# A minibinder for an Aeromonas recombinase domain-containing protein

The target is a recombinase domain-containing protein from Aeromonas, and the sequence here may be one domain of it. The site takes in its N-terminal tail, the helix that follows, and a later loop and helical stretch.

Target sequence: MQRYNSTHDQFMLARAAANATYFDKLREPVEELLAFGWGYVSLASALNAKGYLTQRGKPFTRESVRTLLNNLGLSTVGAEEQECKEQ

Starting binder, a helical design of 94 residues: QPPSFDYENASEEDRREYDEAREDLIDDLSELLALRYNLSEEERERLAERYLENSPAGREMVARAYQASKKSDAGYDAVIDAHIDPFLNFVEAQ

Predicted structure:
Amino acid sequence: MQRYNSTHDQFMLARAAANATYFDKLREPVEELLAFGWGYVSLASALNAKGYLTQRGKPFTRESVRTLLNNLGLSTVGAEEQECKEQ
Amino acid sequence: QPPSFDYENASEEDRREYDEAREDLIDDLSELLALRYNLSEEERERLAERYLENSPAGREMVARAYQASKKSDAGYDAVIDAHIDPFLNFVEAQ
């Protein structure tokens, strides 16, 4: 299989920069909403009501909010102890 | 075992989400092609669509992107990253 290292690096670097910008833009609104103690569904509804969109320009869902929080290193209040999923 | 999606038996909502993941991939693969080739947007989208529909690797890519949109186990960008070289090899063979 042929490798396309230059094209690969160029594309992925541009995406990483765009992702970083997106997450920086979303961090404060998300932290403010998390302070209310809501779960994923309520957060999705709140973000959608404020006009925020996912990176792909779509309304938030329970799953995409979960992904967003993971990327920001944040969690809902109810997630409290994500101690090892046992086992 | 590569992920798969049973489109025929999926709910309407799951099919819609699967189709959205495929369309997102078409857009992103088209953007990737724009870095390397002087092709119209229509030509780039046609190539991306052909890869995603007509190759085993492309079908796996859609299934993985769909799963990423439903779970946080693997990011959507990680799916793209894994398929850049396979996709460009496919395009060069056309």

Every structure here is computed, and the effect of each substitution is inferred from the modelled interface, not measured. Each candidate is made from, and compared with, the best design so far, called the reference.

## Binder helices 1 and 4

What is the binding verdict on changing binder leucine 88 to phenylalanine?

Prediction: Unfavorable, with much weaker binding. Leu88, on helix 4, rests against target Tyr4 and Thr7. With phenylalanine the complex cannot be modelled reliably, so there are no new contacts to compare. The larger, rigid ring may not fit the space that leucine fills. The starting design remains the reference.

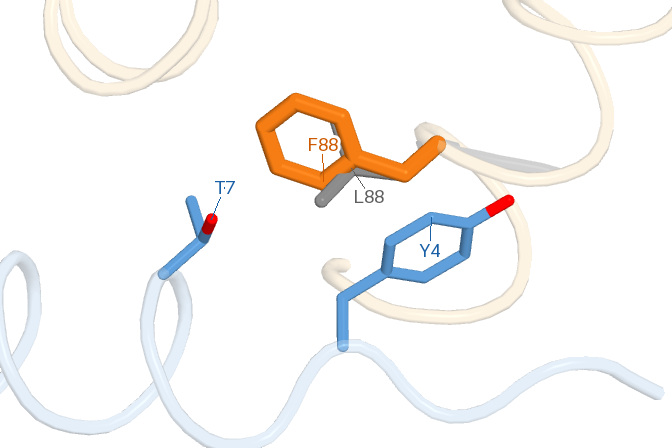
Binder leucine 88 (gray) to phenylalanine (orange) beside target Tyr4 and Thr7 (blue), with the candidate laid onto the earlier design's pose. Each close-up shows one of several predicted models, with close polar atoms joined by dashes; the description keeps to bonds found in a majority of the models.

Should changing binder arginine 36 to glutamate give worse binding than the reference?

Prediction: No, about the same. Arg36, on helix 1, lies against target Tyr4 and hydrogen bonds to Thr7, whereas glutamate simply rests on Thr7. The binder shifts, losing hydrogen bonds to target His8 and the Tyr4 backbone but gaining contacts with Phe23 and Thr67. These changes may offset each other. The substitution is not kept.

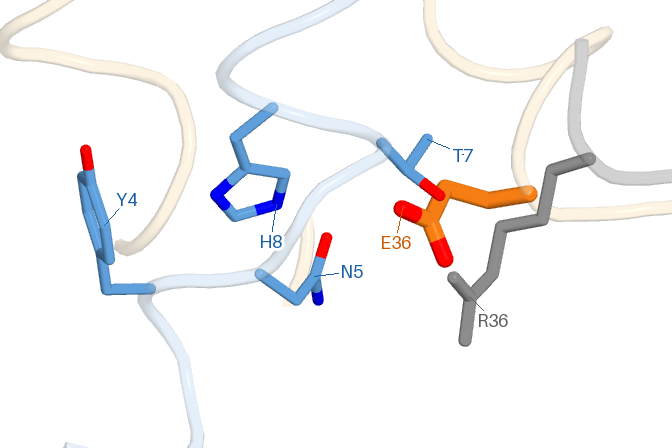
Binder arginine 36 to glutamate, with target Tyr4, Asn5, Thr7 and His8.

Is binding preserved, improved or reduced on changing binder aspartate 28 to threonine?

Prediction: Preserved. Asp28, on helix 1, forms a salt bridge with target Arg15. Threonine gives this up and sits against target Phe11. The charge pair therefore seems dispensable in this design, perhaps because a little nonpolar contact makes up for it. The reference is unchanged.

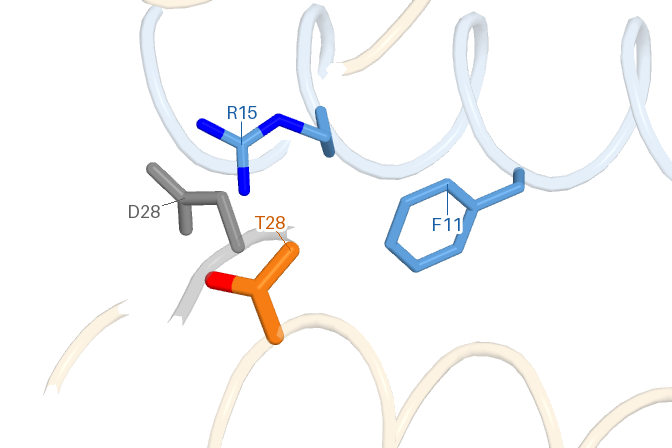
Binder aspartate 28 to threonine, with target Phe11 and Arg15.

Is changing binder aspartate 28 to lysine bad news for binding?

Prediction: Yes, very bad news. Lysine puts a positive charge where aspartate pairs with target Arg15, and no dependable arrangement of the complex emerges. Since neutral threonine is tolerated, repulsion from the arginine is a likelier cause than the missing salt bridge alone. Asp28 stays.

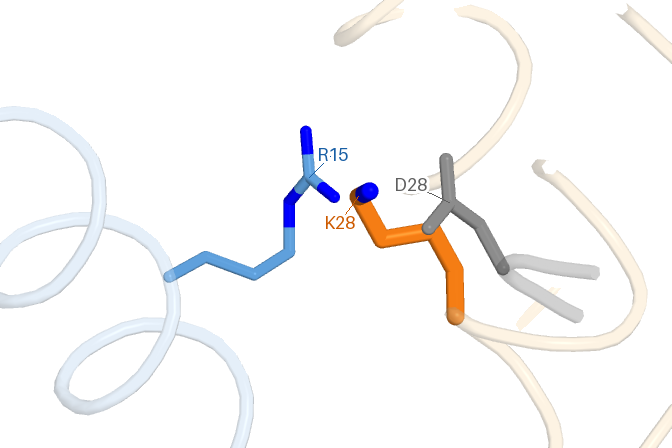
Binder aspartate 28 to lysine, with target Arg15.

How would you characterize the effect on binding of changing binder aspartate 85 to leucine?

Prediction: Unfavorable, as binding suffers. Asp85, on helix 4, touches target Arg3 and hydrogen bonds to the backbone of Tyr4. The leucine candidate's placement is too uncertain to read contacts from, but a bulky hydrocarbon may be a poor neighbor for the tail's polar backbone. The candidate is set aside.

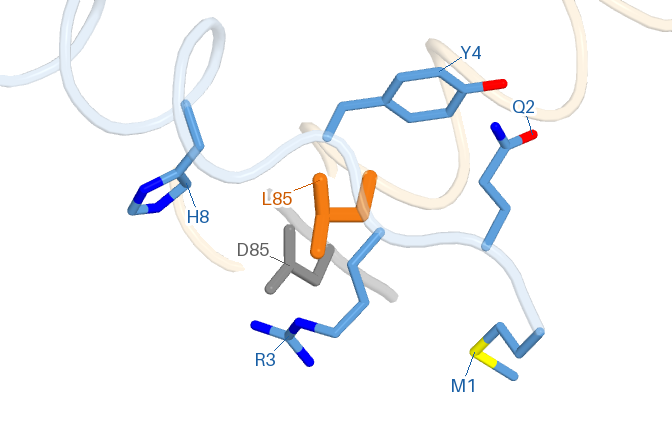
Binder aspartate 85 to leucine, with target Met1, Gln2, Arg3, Tyr4 and His8.

## Along binder helix 4

What is the verdict on changing binder aspartate 77 to glutamate?

Prediction: Favorable, with much stronger binding. Asp77 makes a salt bridge with target Arg15 and a hydrogen bond to Asn19, and glutamate retains only the salt bridge. New hydrogen bonds appear nearby, however. The backbones of binder Lys71 and Asp73 reach target Asn70 and Asn71 respectively, and binder Tyr76 bonds to target Arg56. Glutamate's extra methylene plausibly maintains the charge pair while letting this end of the helix settle more favorably. This candidate becomes the reference.

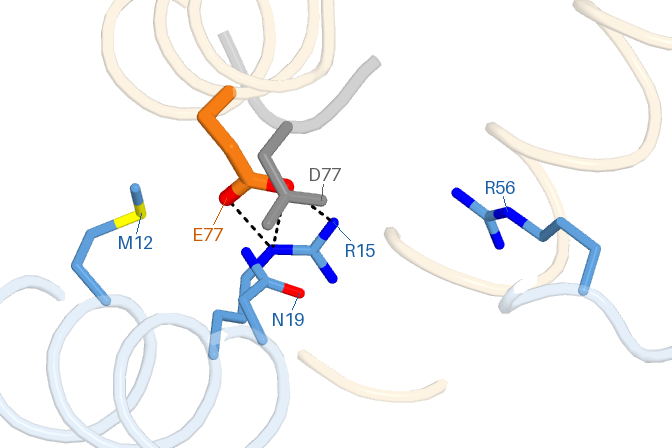
Binder aspartate 77 to glutamate, with target Met12, Arg15, Asn19 and Arg56.

With Glu77 in place, should changing binder leucine 88 to phenylalanine give worse binding than the reference?

Prediction: Yes, far worse. Leu88 still lies against target Tyr4 and Thr7, and phenylalanine again leaves the binder without a trustworthy placement. The same result in two backgrounds suggests a local problem of size or shape. Leucine stays.

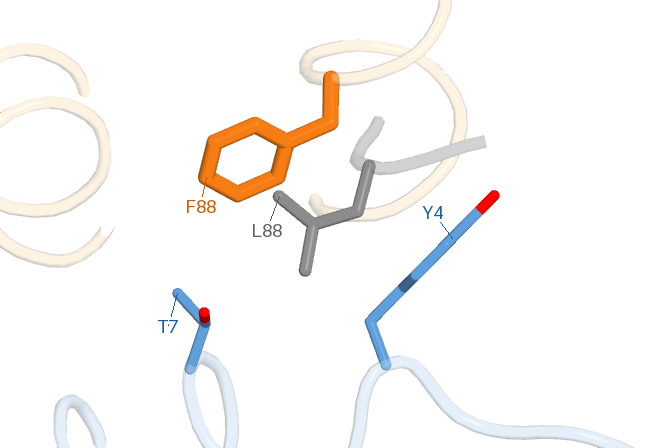
Binder leucine 88 to phenylalanine, with target Tyr4 and Thr7.

Does changing binder aspartate 73 to serine preserve, improve or reduce binding?

Prediction: It improves binding. Both residues, near the start of helix 4, touch target Phe23 and hydrogen bond through their backbone to Asn71. The gains lie elsewhere: the backbone of binder Lys70 bonds to target Thr67, and binder Glu77 bonds to target Asn19. A small, uncharged side chain may sit more comfortably beside the aromatic ring and let its neighbors approach. The reference now carries Ser73 and Glu77.

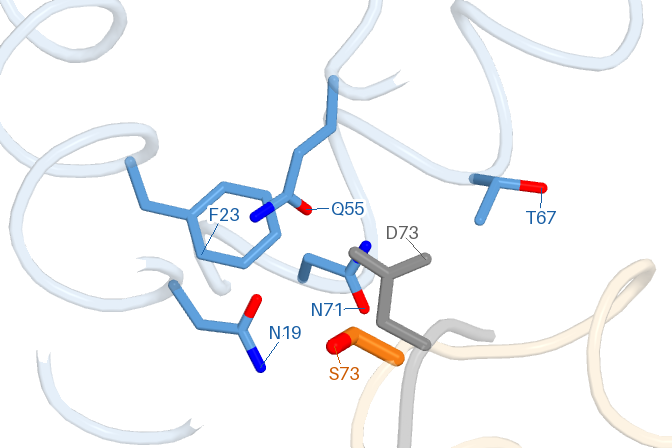
Binder aspartate 73 to serine, with target Asn19, Phe23, Gln55, Thr67 and Asn71.

Would changing binder tyrosine 76 to aspartate be bad news for binding?

Prediction: Yes, and by a wide margin. Tyr76 hydrogen bonds to target Arg56. The much shorter aspartate pairs with target Arg15 instead, while binder Glu77 loses its own salt bridge to that arginine. The contacts of binder Lys70 with target Thr67 and binder Ser73 with target Phe23 also go. The added acid appears to compete for a partner that is already engaged. Tyr76 is retained.

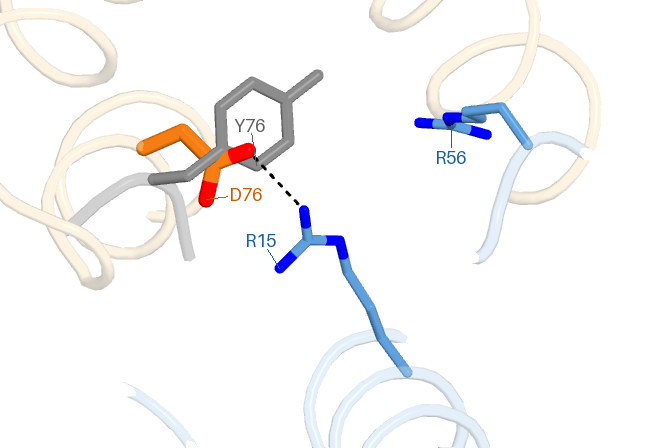
Binder tyrosine 76 to aspartate, with target Arg15 and Arg56.

How would you describe the effect of changing binder serine 73 to glycine?

Prediction: Unfavorable, as binding weakens. Serine's contacts with target Phe23 and Asn71 disappear, and glycine only grazes Thr67. Binder Lys70 and Lys71 also lose their backbone hydrogen bonds to the target. Glycine offers no side chain to the ring, and its flexibility may loosen the junction of helices 3 and 4. The reference keeps serine.

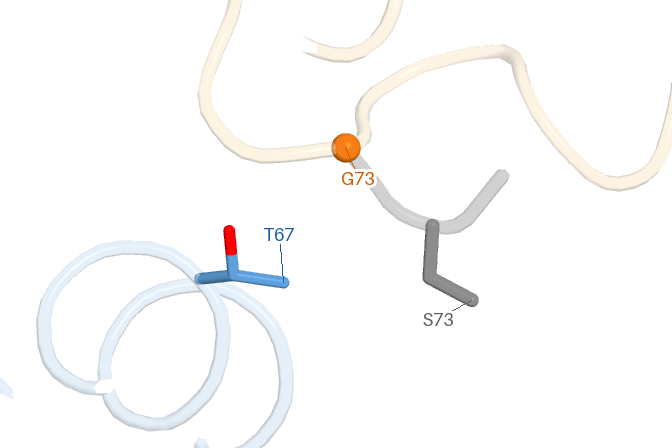
Binder serine 73 to glycine near target Thr67, with the old binder laid onto the new pose.

## Around target Tyr4 and His8

What is the binding verdict on changing binder aspartate 85 to threonine?

Prediction: Indifferent, with no real change. In this reference Asp85 touches target Met1 and Arg3 and bonds to the Tyr4 backbone. Threonine rests against Tyr4 instead, and binder Asn89 trades its hydrogen bond to target Gln2 for one to Tyr4. Aspartate's bond thus seems replaceable, and a small polar residue may allow a rearrangement that leucine does not. The substitution is not carried forward.

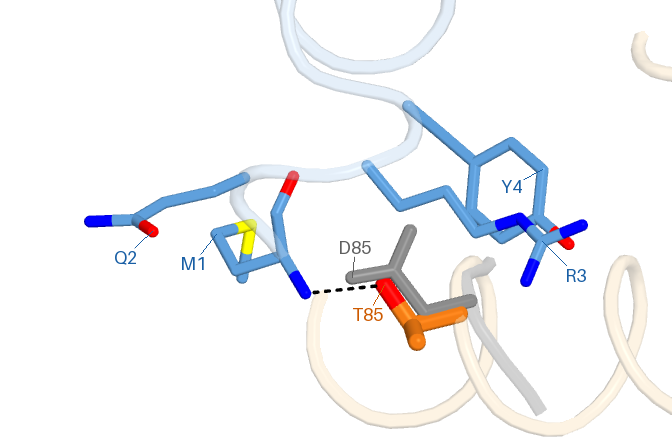
Binder aspartate 85 to threonine, with target Met1, Gln2, Arg3 and Tyr4.

Should changing binder glutamate 92 to leucine leave binding worse than in the reference?

Prediction: Yes, much worse. Glu92, near the binder's C-terminus, only brushes target Tyr4, and leucine makes no lasting contact. So small a local difference does not explain the result. Farther away, binder Arg36 and Asp85 lose their hydrogen bonds to the target, and binder Glu13 and Glu17 come close to the like-charged target Glu63, which may contribute. Glu92 stays.

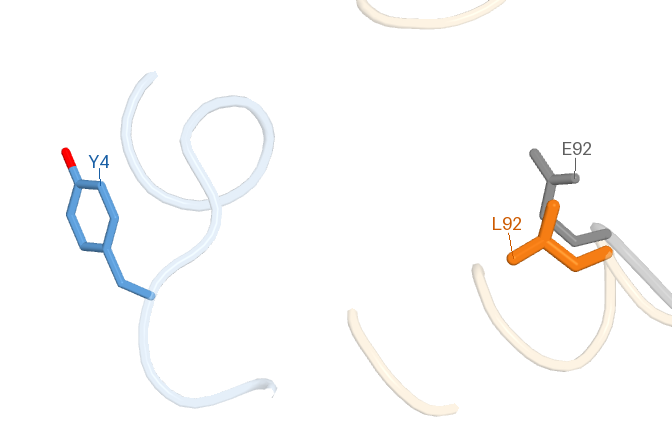
Binder glutamate 92 to leucine, with target Tyr4.

Is binding preserved, improved or reduced after changing binder aspartate 81 to glutamine?

Prediction: Sharply reduced. Asp81, midway along helix 4, hydrogen bonds to target His8 and touches Met12. Glutamine keeps only the Met12 contact. Binder Arg36 also lets go of target Tyr4 and Thr7, and binder Ile84 leaves target Phe11. The longer, neutral amide may be unable to reproduce a short link that helps align the surrounding interface. The reference stands.

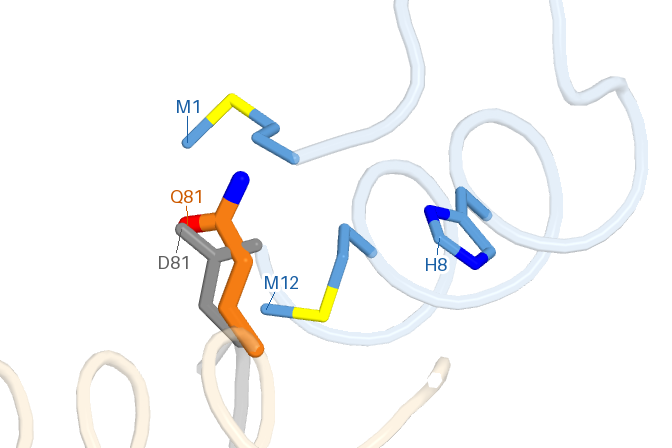
Binder aspartate 81 to glutamine, with target Met1, His8 and Met12.

Is it bad news for binding to change binder arginine 36 to glycine?

Prediction: Yes, binding falls steeply. Arginine's contacts with target Tyr4 and Thr7 vanish, and glycine forms nothing stable in their place. Binder Leu35 loses target Gln10, and binder Asp85 loses its hold on target Arg3 and the Tyr4 backbone. Because glutamate is tolerated in the starting design, the need is probably for a side chain that reaches the target and supports the helix, more than for positive charge. Arg36 is retained.

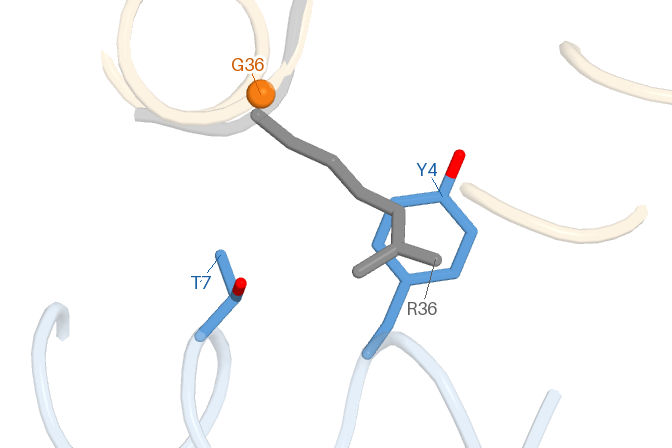
Binder arginine 36 to glycine, with target Tyr4 and Thr7.

## Around target Phe11, Arg15 and Arg56

How would you characterize the effect of changing binder isoleucine 80 to tryptophan?

Prediction: Unfavorable, as binding suffers badly. Ile80, on helix 4, nestles against target Phe11 and Arg15. Tryptophan touches both and adds Met12, but binder Lys70 and Lys71 lose their backbone hydrogen bonds to target Thr67 and Asn70. The large indole may act as a wedge, gaining local contact while lifting another part of the binder away. Isoleucine stays.

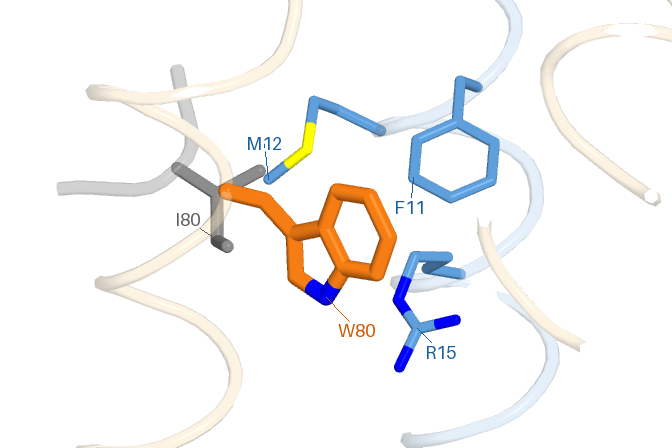
Binder isoleucine 80 to tryptophan, with target Phe11, Met12 and Arg15.

What is the verdict on changing binder tyrosine 76 to glutamate?

Prediction: Unfavorable, with weaker binding. Tyrosine's hydrogen bond to target Arg56 becomes a salt bridge, yet binder Glu77 loses its bond to target Asn19 and binder Ile80 leaves target Phe11. Glutamate costs less than aspartate, perhaps because it still reaches Arg56. That both acids fall short suggests tyrosine's neutral, aromatic shape matters more than an added charge pair. The candidate is dropped.

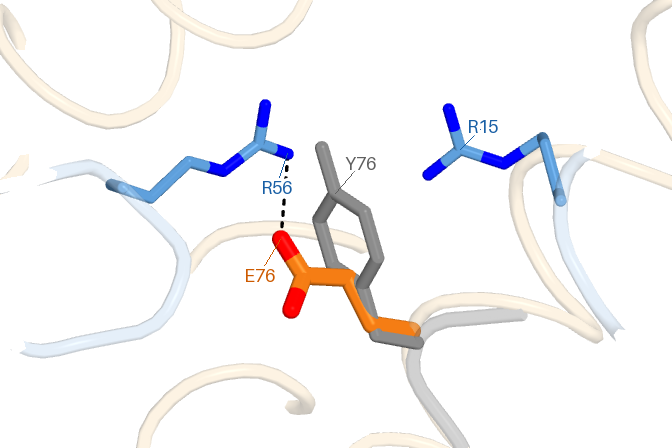
Binder tyrosine 76 to glutamate, with target Arg15 and Arg56.

## The whole interface

The best design carries two substitutions, aspartate 77 to glutamate and aspartate 73 to serine. Its interface is modelled with confidence, and it is predicted to bind far better than the starting design.

Final binder: QPPSFDYENASEEDRREYDEAREDLIDDLSELLALRYNLSEEERERLAERYLENSPAGREMVARAYQASKKSSAGYEAVIDAHIDPFLNFVEAQ

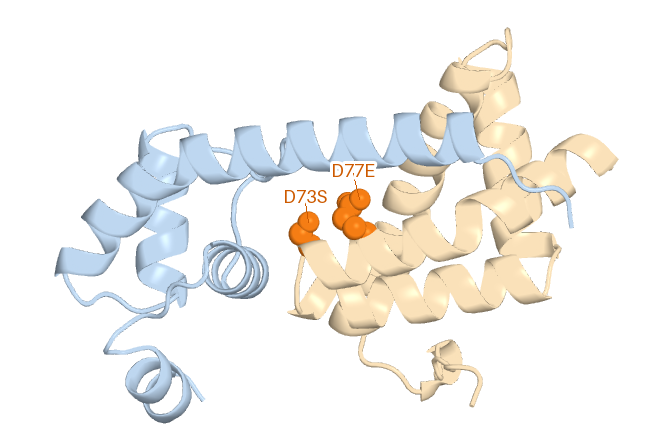
The final complex, with the target pale blue, the binder pale orange, and the changed binder side chains Ser73 and Glu77 as orange spheres.

The predictions favor aliphatic side chains along the target helix that bears Phe11. Binder Leu32, Leu35, Ile80 and Ile84 surround that ring, and binder Leu88 meets target Tyr4. Polar links border this patch: binder Asp81 bonds to target His8, and binder Arg36 to target Thr7. Position 36 appears to need reach more than a particular charge, while position 85 accepts a small polar residue, either aspartate or threonine.

The target's basic Arg15, Arg56 and Lys58 are met by binder Glu20, Asp24, Asp28 and Glu77. In this region the predictions favor glutamate over aspartate at 77, tyrosine at 76 and serine at 73, a combination that accompanies hydrogen bonds from the binder's backbone to target Thr67, Asn70 and Asn71.

They disfavor large aromatics at binder positions 80 and 88, glycine at 36 and 73, lysine at 28, acids at 76, glutamine at 81, and leucine at 85 or 92. Against this target, an added contact is not expected to help if it unseats the neighboring ones.